Q: How can a small helical binder cover a patch of greasy side chains while accommodating the acidic and basic ones around it? That is the problem posed by this site on the ATP-dependent Clp protease adapter ClpS, from the Rhizobium/Agrobacterium group.

The target sequence is: MANQVGLKQQTATKPKVERPKLYKVLLHNDDYTPREFVVLVLKVVFRMGEEASQKVMITAHRMGSCVVVVCPKDVAETKVTEAMDLAKDAEFPLMFTAEPEE

The starting minibinder, 86 residues long, is: MERELVDQMMETLAELIERKKPDKMIFFLLKFLIRRSREDEDIRRSVIEQLEELAERFPDLLFYFKKIRGEGSFDEFFDRLAERLA

In silico complex, binder last:
């Protein structure tokens, strides 16, 4: 049962400057993936509402790419993997990437 | 959470059918819904009920079901398709 208390021994008393780096998840435009699929992935994987999802999809279409979310590395990589697996199942070339935020 | 996902996919499916959008997206939604339905009986029941309602509203939906199922009731069709897509 001693779950949370075990942290005291291994993680010294709070390393201040060791904040996790944040990563941008980017949606990239392509000419083959249906717009409805892009919106669906944004709503399902990224928990975005309908309006926000439409705006992100449109922005990626017009600008070539769009930031979807900024989050810690492990979360960003997990989200990209989930989105890419859906695209692979649907046989669409939809692409998401994660890159460090400056 | 999973119920909201299923409802969202069913809404998208209905919109695509109404607007006669690409067969690929409709097929993907059906395949995905069937896969999730194998993992959860409550999801399965909800999906079957919503597909039956949709088929009553859109006779053209039967065309898509004939393309991806063999025969029998929705329950039998759903089970057979889920086994083939797993």
């Amino acid at each position: 049962m001693a779950n949370q208390v075990g942290l005291k021994q291994q993680t010294a008393t709070k390393p201040k400057v060791e904040r996790p780096k944040l990563y941008k998840v980017l949606l990239h435009n392509d000419d083959y993936t249906p717009r409805e699929f892009v919106v669906l992935v944004l709503k399902v994987v990224f928990r975005m509402g309908e309006e926000a999802s439409q705006k992100v999809m449109i922005t990626a279409h017009r600008m070539g790419s769009c930031v979807v979310v900024v989050c810690p590395k492990d979360v960003a990589e997990t989200k990209v993997t989930e989105a890419m697996d859906l695209a692979k199942d649907a046989e669409f070339p939809l692409m998401f990437t994660a890159e460090p935020e400056e | 959470m999973e119920r909201e996902l299923v409802d969202q996919m069913m809404e998208t499916l209905a919109e695509l059918i109404e607007r006669k959008k690409p067969d690929k997206m409709i097929f993907f939604l059906l395949k995905f819904l069937i896969r999730r339905s194998r993992e959860d009986e409550d999801i399965r029941r909800s999906v079957i009920e919503q597909l039956e309602e949709l088929a009553e509203r859109f006779p053209d939906l039967l065309f898509y079901f004939k393309k991806i199922r063999g025969e029998g009731s929705f329950d039998e069709f759903f089970d057979r398709l889920a086994e083939r897509l797993a």

A: It starts by laying its first two helices against the site. Every structure and effect on binding discussed here is computed, so each is a plausible guess and none is a measurement. Each step mutates the baseline, meaning the best binder so far, and is compared with it.

Q: The first step is L16K+F28M. Binder Leu16, in helix 1, rests against target Glu36, and Phe28, in helix 2, against target Phe37 and Ala90. What happens?

A: The pair is predicted to be harmful, and the binder has no reliable placement. Losing an aromatic ring beside hydrophobic partners may matter, but either mutation could be responsible.

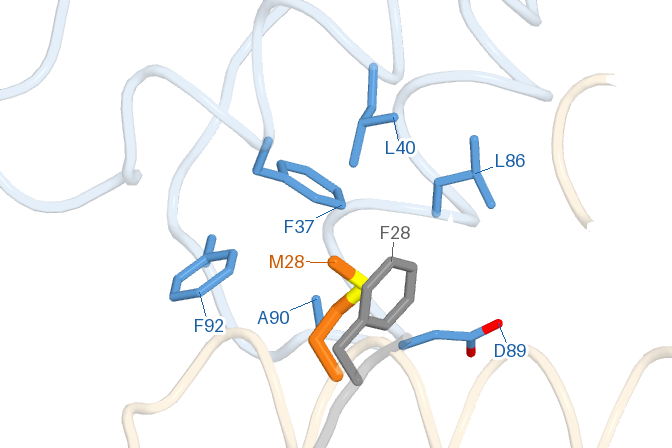
F28M near target Phe37, Leu86 and Ala90, with the old side chain gray, the new one orange and target residues blue. Each close-up shows one of several predicted models, with close polar atoms joined by dashes; the text goes by what most predictions agree on, which may be fewer bonds.

Q: What about K24G+R35F? In binder helix 2, Lys24 lies against target Phe92, and Arg35 forms a salt bridge with target Asp89.

A: This scores below the baseline, with no trustworthy pose. Glycine may loosen the helix, and phenylalanine cannot pair with an acid, though these effects are not separated.

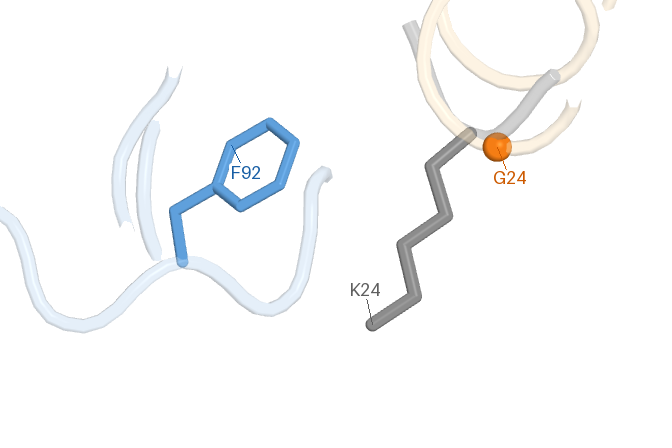
K24G beside target Phe92, with the variant laid onto the earlier pose.

Q: And F28V alone, replacing the binder ring that meets target Phe37 and Ala90?

A: It is predicted to destabilize the complex. The new contacts are uncertain, but valine probably cannot fill the ring's space, and its branching near the backbone suits a helix less well.

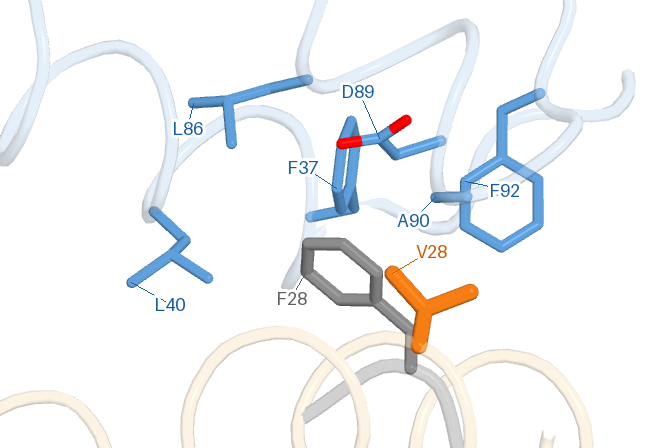
F28V overlaid on the earlier pose, near target Phe37, Leu40 and Ala90.

Q: L16K+R35S changes the binder's contact with target Glu36 and its bridge to target Asp89. How does it fare?

A: The modelled interface deteriorates, leaving no dependable pose. Lysine could in principle pair with the glutamate, but any such gain apparently fails to offset what the two mutations remove.

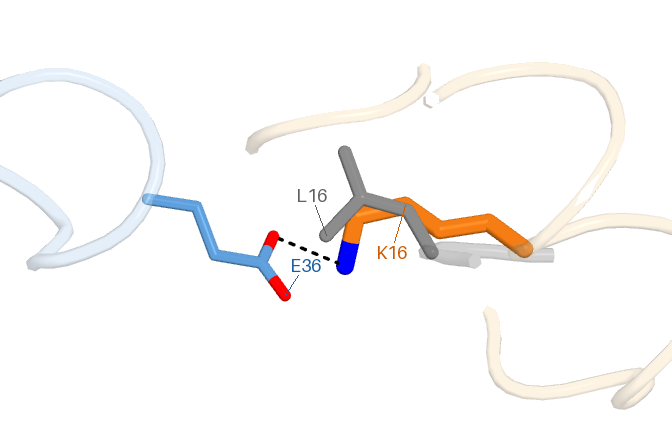
L16K beside target Glu36.

Q: In F28V+L29T, the change facing target Phe37 and Ala90 comes with one at binder Leu29, which grazes target Leu40. What follows?

A: The variant scores below the baseline and cannot be placed with confidence. Both mutations reduce hydrophobic surface, but F28V is unfavorable alone, so threonine's share is unknown.

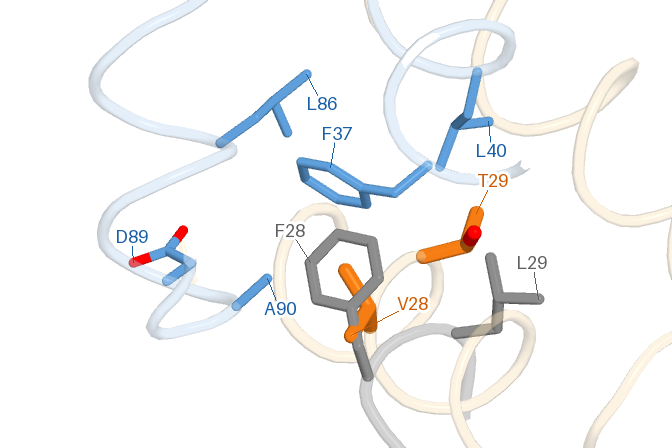
F28V+L29T near target Phe37, Leu40 and Leu86.

Q: What does M1S+R35K do? Binder Met1, in the opening loop, has no lasting target contact, while Arg35 bridges to target Asp89.

A: It is predicted to be harmless but brings no gain, so the baseline stays. Ser1 brushes target Arg47, Lys35 has no steady partner, and binder Met25 gains contact with target Leu40. The salt bridge therefore seems dispensable, at least in this combination, which keeps the positive charge.

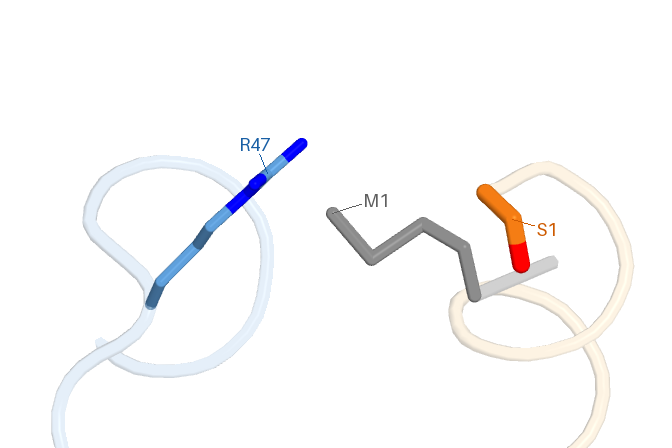
M1S beside target Arg47.

Q: And M1W, at that same unengaged binder position?

A: It scores about level with the baseline and is not kept. Even tryptophan only skims target Arg47, suggesting that this end of the chain contributes little.

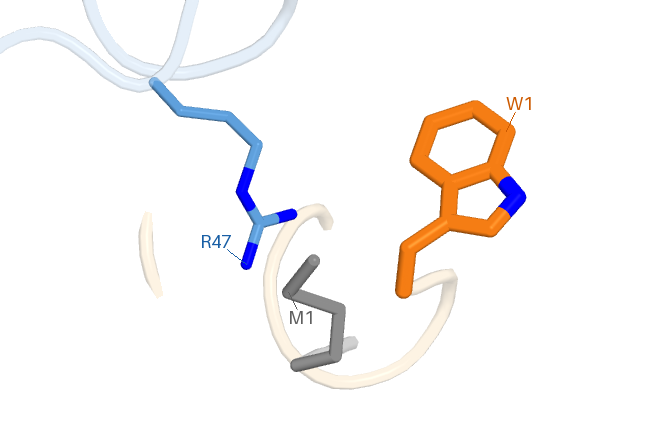
M1W beside target Arg47.

Q: K24Q+R35W replaces the binder residues that meet target Phe92 and Asp89. What is the prediction?

A: The pair is predicted to be harmful, and its pose is unresolved. Glutamine suits a helix, so the shared problem with K24G+R35F may be the loss of two positive charges, or an aromatic ring at binder position 35.

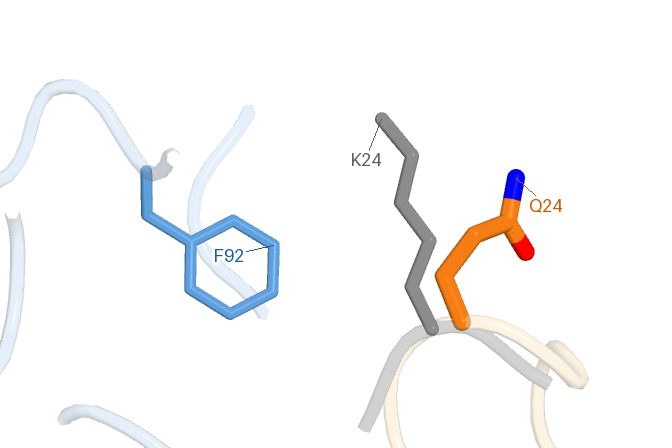
K24Q beside target Phe92, superimposed on the earlier pose.

Q: How about E2P+Q8R? Binder Glu2, in the opening loop, has no steady partner, and Gln8, in helix 1, hydrogen-bonds to target Lys43.

A: The modelled interface improves, and both mutations enter the baseline. The binder shifts: Arg8 hydrogen-bonds to the backbone of target Val44 and lies against target Arg47, despite the like charges there and on target Lys79. Pro2 just reaches target Glu82. Binder Met9 trades target Leu40 for Val44 and Leu86, and binder Thr12 now meets Val44 too. Arginine's reach may favor this arrangement, although proline could contribute.

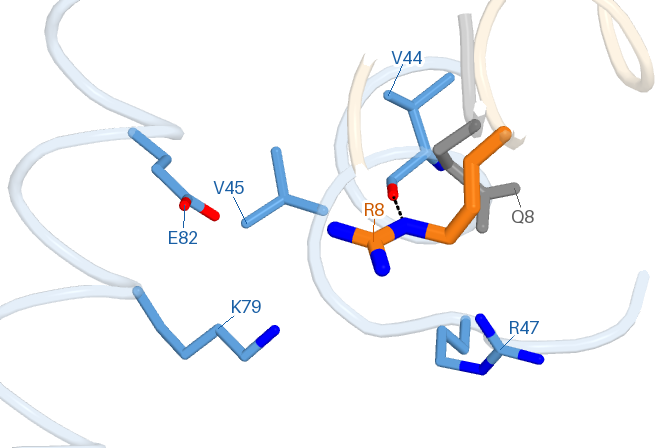
Q8R near target Val44, Arg47 and Lys79, with the old binder laid onto the new pose.

Q: Next is E4Y+M9Y, in binder helix 1. Glu4 lightly touches target Arg47, while Met9 sits against target Val44 and Leu86. What happens?

A: This scores far below the new baseline, with no credible pose. A rigid, polar-tipped ring may not fit where flexible methionine does, though E4Y cannot be excluded as a cause.

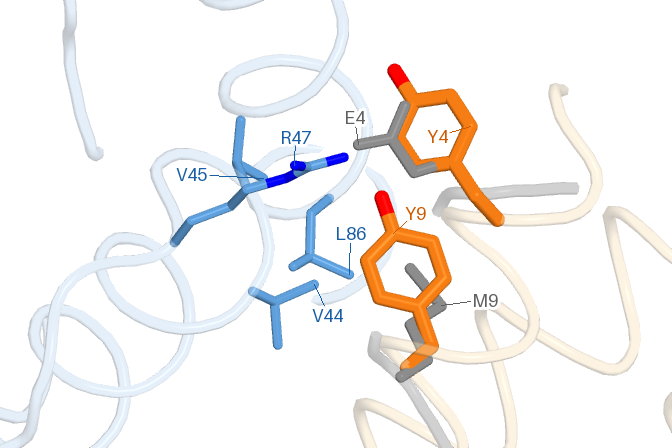
E4Y+M9Y near target Val44, Arg47 and Leu86.

Q: What of L5F+R35Y? Binder Leu5, in helix 1, contacts target Val44 and Glu82, and Arg35 still pairs with target Asp89.

A: Together they are predicted to destabilize the complex severely. No placement is reliable, so crowding by phenylalanine and the loss of arginine's charge are only candidate explanations.

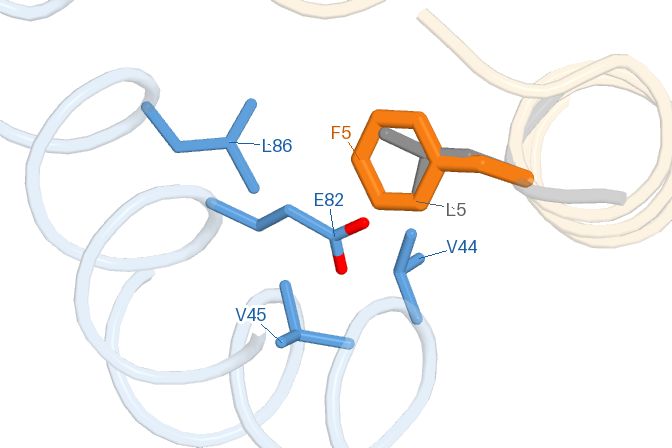
L5F among target Val44, Val45, Glu82 and Leu86.

Q: L5K+F28I changes that leucine along with binder Phe28, which now touches target Phe37, Leu40, Leu86, Asp89 and Ala90. And the result?

A: The modelled interface deteriorates sharply, and the pose becomes uncertain. Putting a charge beside target Val44 while removing a broad ring plausibly disrupts the packing of both helices.

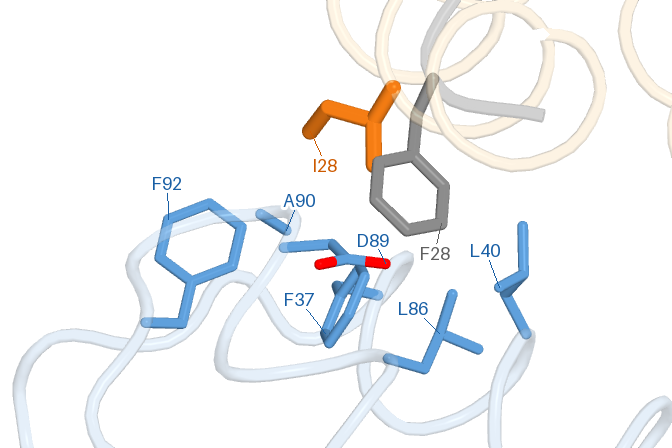
F28I among target Phe37, Leu40, Leu86 and Ala90.

Q: Consider L29I+F32R, in binder helix 2. Leu29 rests on target Leu40, and Phe32 on target Leu86 and Asp89. How does it compare?

A: It scores below the baseline and is dropped. Yet Ile29 still meets Leu40, and Arg32 keeps both target partners while adding a salt bridge to Asp89. The contacts do not explain the decline.

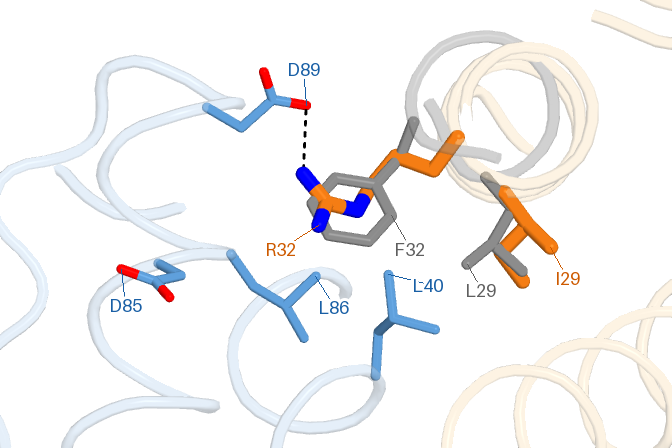
L29I+F32R near target Leu40, Leu86 and Asp89.

Q: What does T12V do, where the threonine in binder helix 1 lies against target Val44?

A: It is predicted to be very helpful and joins the baseline. Val12 nestles against target Lys43 and Val44. Binder Arg8 now hydrogen-bonds to the backbone of target Lys43 and Met48 instead of Val44, and is no longer close to target Lys79. Swapping a hydroxyl for a methyl barely changes size, so the gain probably comes from better hydrophobic matching, perhaps aided by the repositioned arginine.

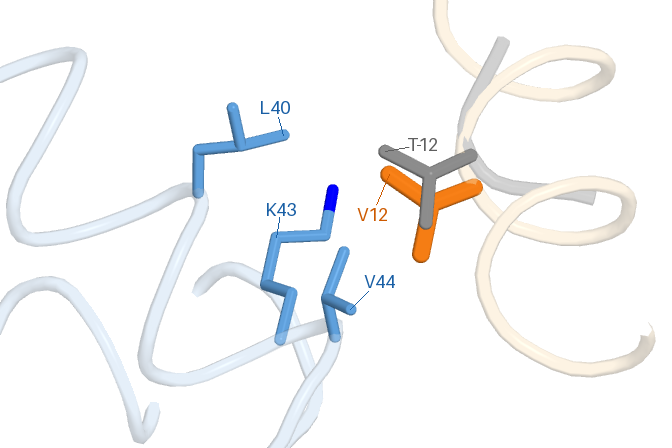
T12V near target Leu40, Lys43 and Val44.

Q: A turn along that helix, binder Glu15 forms a salt bridge with target Lys43. What about E15R?

A: The mutation is predicted to be very harmful, and no convincing pose remains. Reversing the charge likely turns attraction to the lysine into repulsion.

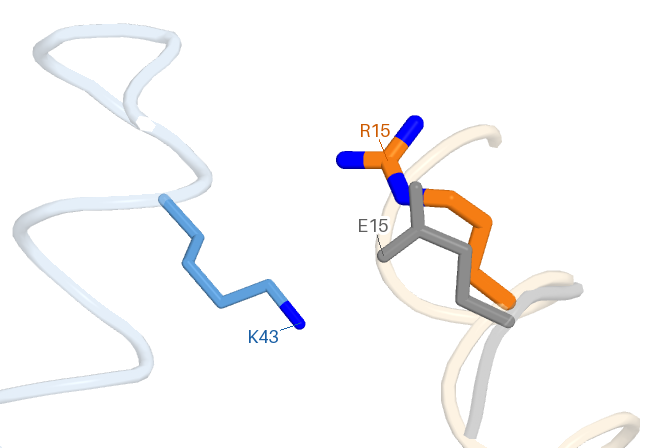
E15R beside target Lys43, overlaid on the earlier pose.

Q: How does F32R+K66E fare? Binder Phe32 touches target Leu86 and Asp89, while Lys66, in binder helix 4, has no consistent target contact.

A: This pair is predicted to stabilize the complex, and both mutations are carried forward. Arg32 lies on target Leu86 and bridges to Asp89, which binder Phe28 also gains as a contact. Glu66 stays unengaged. Arginine seems suited to a spot where greasy and acidic surfaces meet, but it also appears in the unfavorable L29I+F32R. The difference could reflect keeping Leu29, adding Glu66 or having Val12 in the baseline.

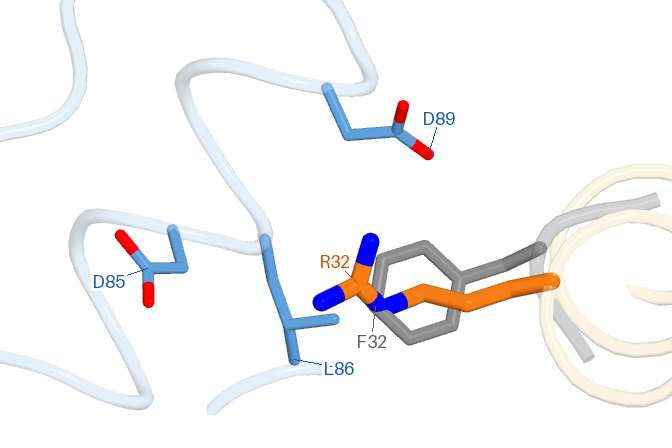
F32R near target Asp85, Leu86 and Asp89.

Q: And P2Y+L29W? Binder Pro2 grazes target Glu82, and Leu29 sits against target Leu40.

A: It scores far below the baseline, without a dependable pose. Tryptophan may be too bulky for leucine's place, though the effect of tyrosine is not isolated.

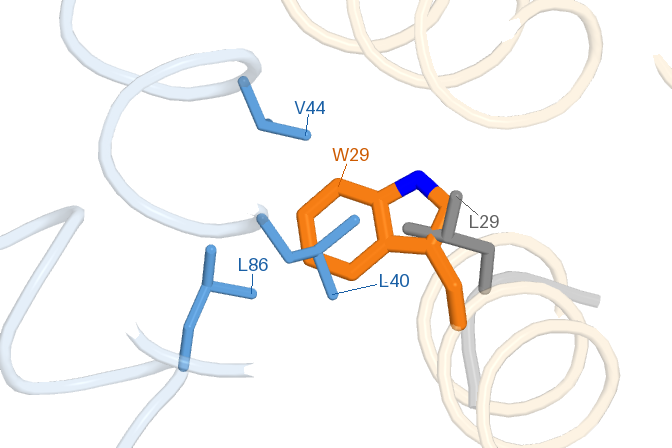
L29W near target Leu40, Val44 and Leu86, laid onto the earlier pose.

Q: Which design comes out best overall?

A: The one carrying E2P+Q8R+T12V+F32R+K66E, which scores far above the start and has a confidently predicted interface.

Its sequence is: MPRELVDRMMEVLAELIERKKPDKMIFFLLKRLIRRSREDEDIRRSVIEQLEELAERFPDLLFYFEKIRGEGSFDEFFDRLAERLA

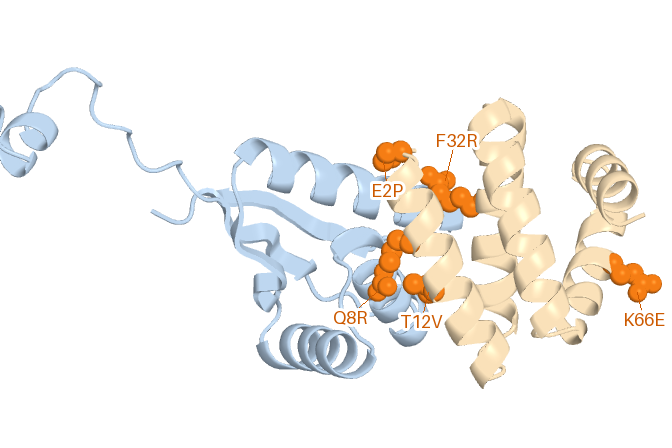
The whole final complex, with the target pale blue, the binder pale orange and side chains that differ from the start as orange spheres.

Q: So what does this target want from a binder?

A: The predictions favor a closely fitted hydrophobic face on two helices. In binder helix 1, Leu5, Met9 and Val12 gather around target Val44, with the clearest evidence for valine over threonine at position 12. In helix 2, Met25, Phe28 and Leu29 cover target Leu40, and the Phe28 ring extends to target Phe37, Leu86 and Ala90.

Around that face, they favor long polar side chains: binder Arg8 reaching the target backbone, Glu15 opposite target Lys43, and Arg32 and Arg35 beside target Asp89. Lysine appears tolerable at binder position 35, and position 1 accepts both small and large residues.

They disfavor a positive charge at binder position 15 and a smaller side chain at 28. Less certainly, because the evidence comes from paired mutations, they also disfavor aromatic rings at 5, 9, 29 or 35, lysine at 5 or 16, and replacing Lys24.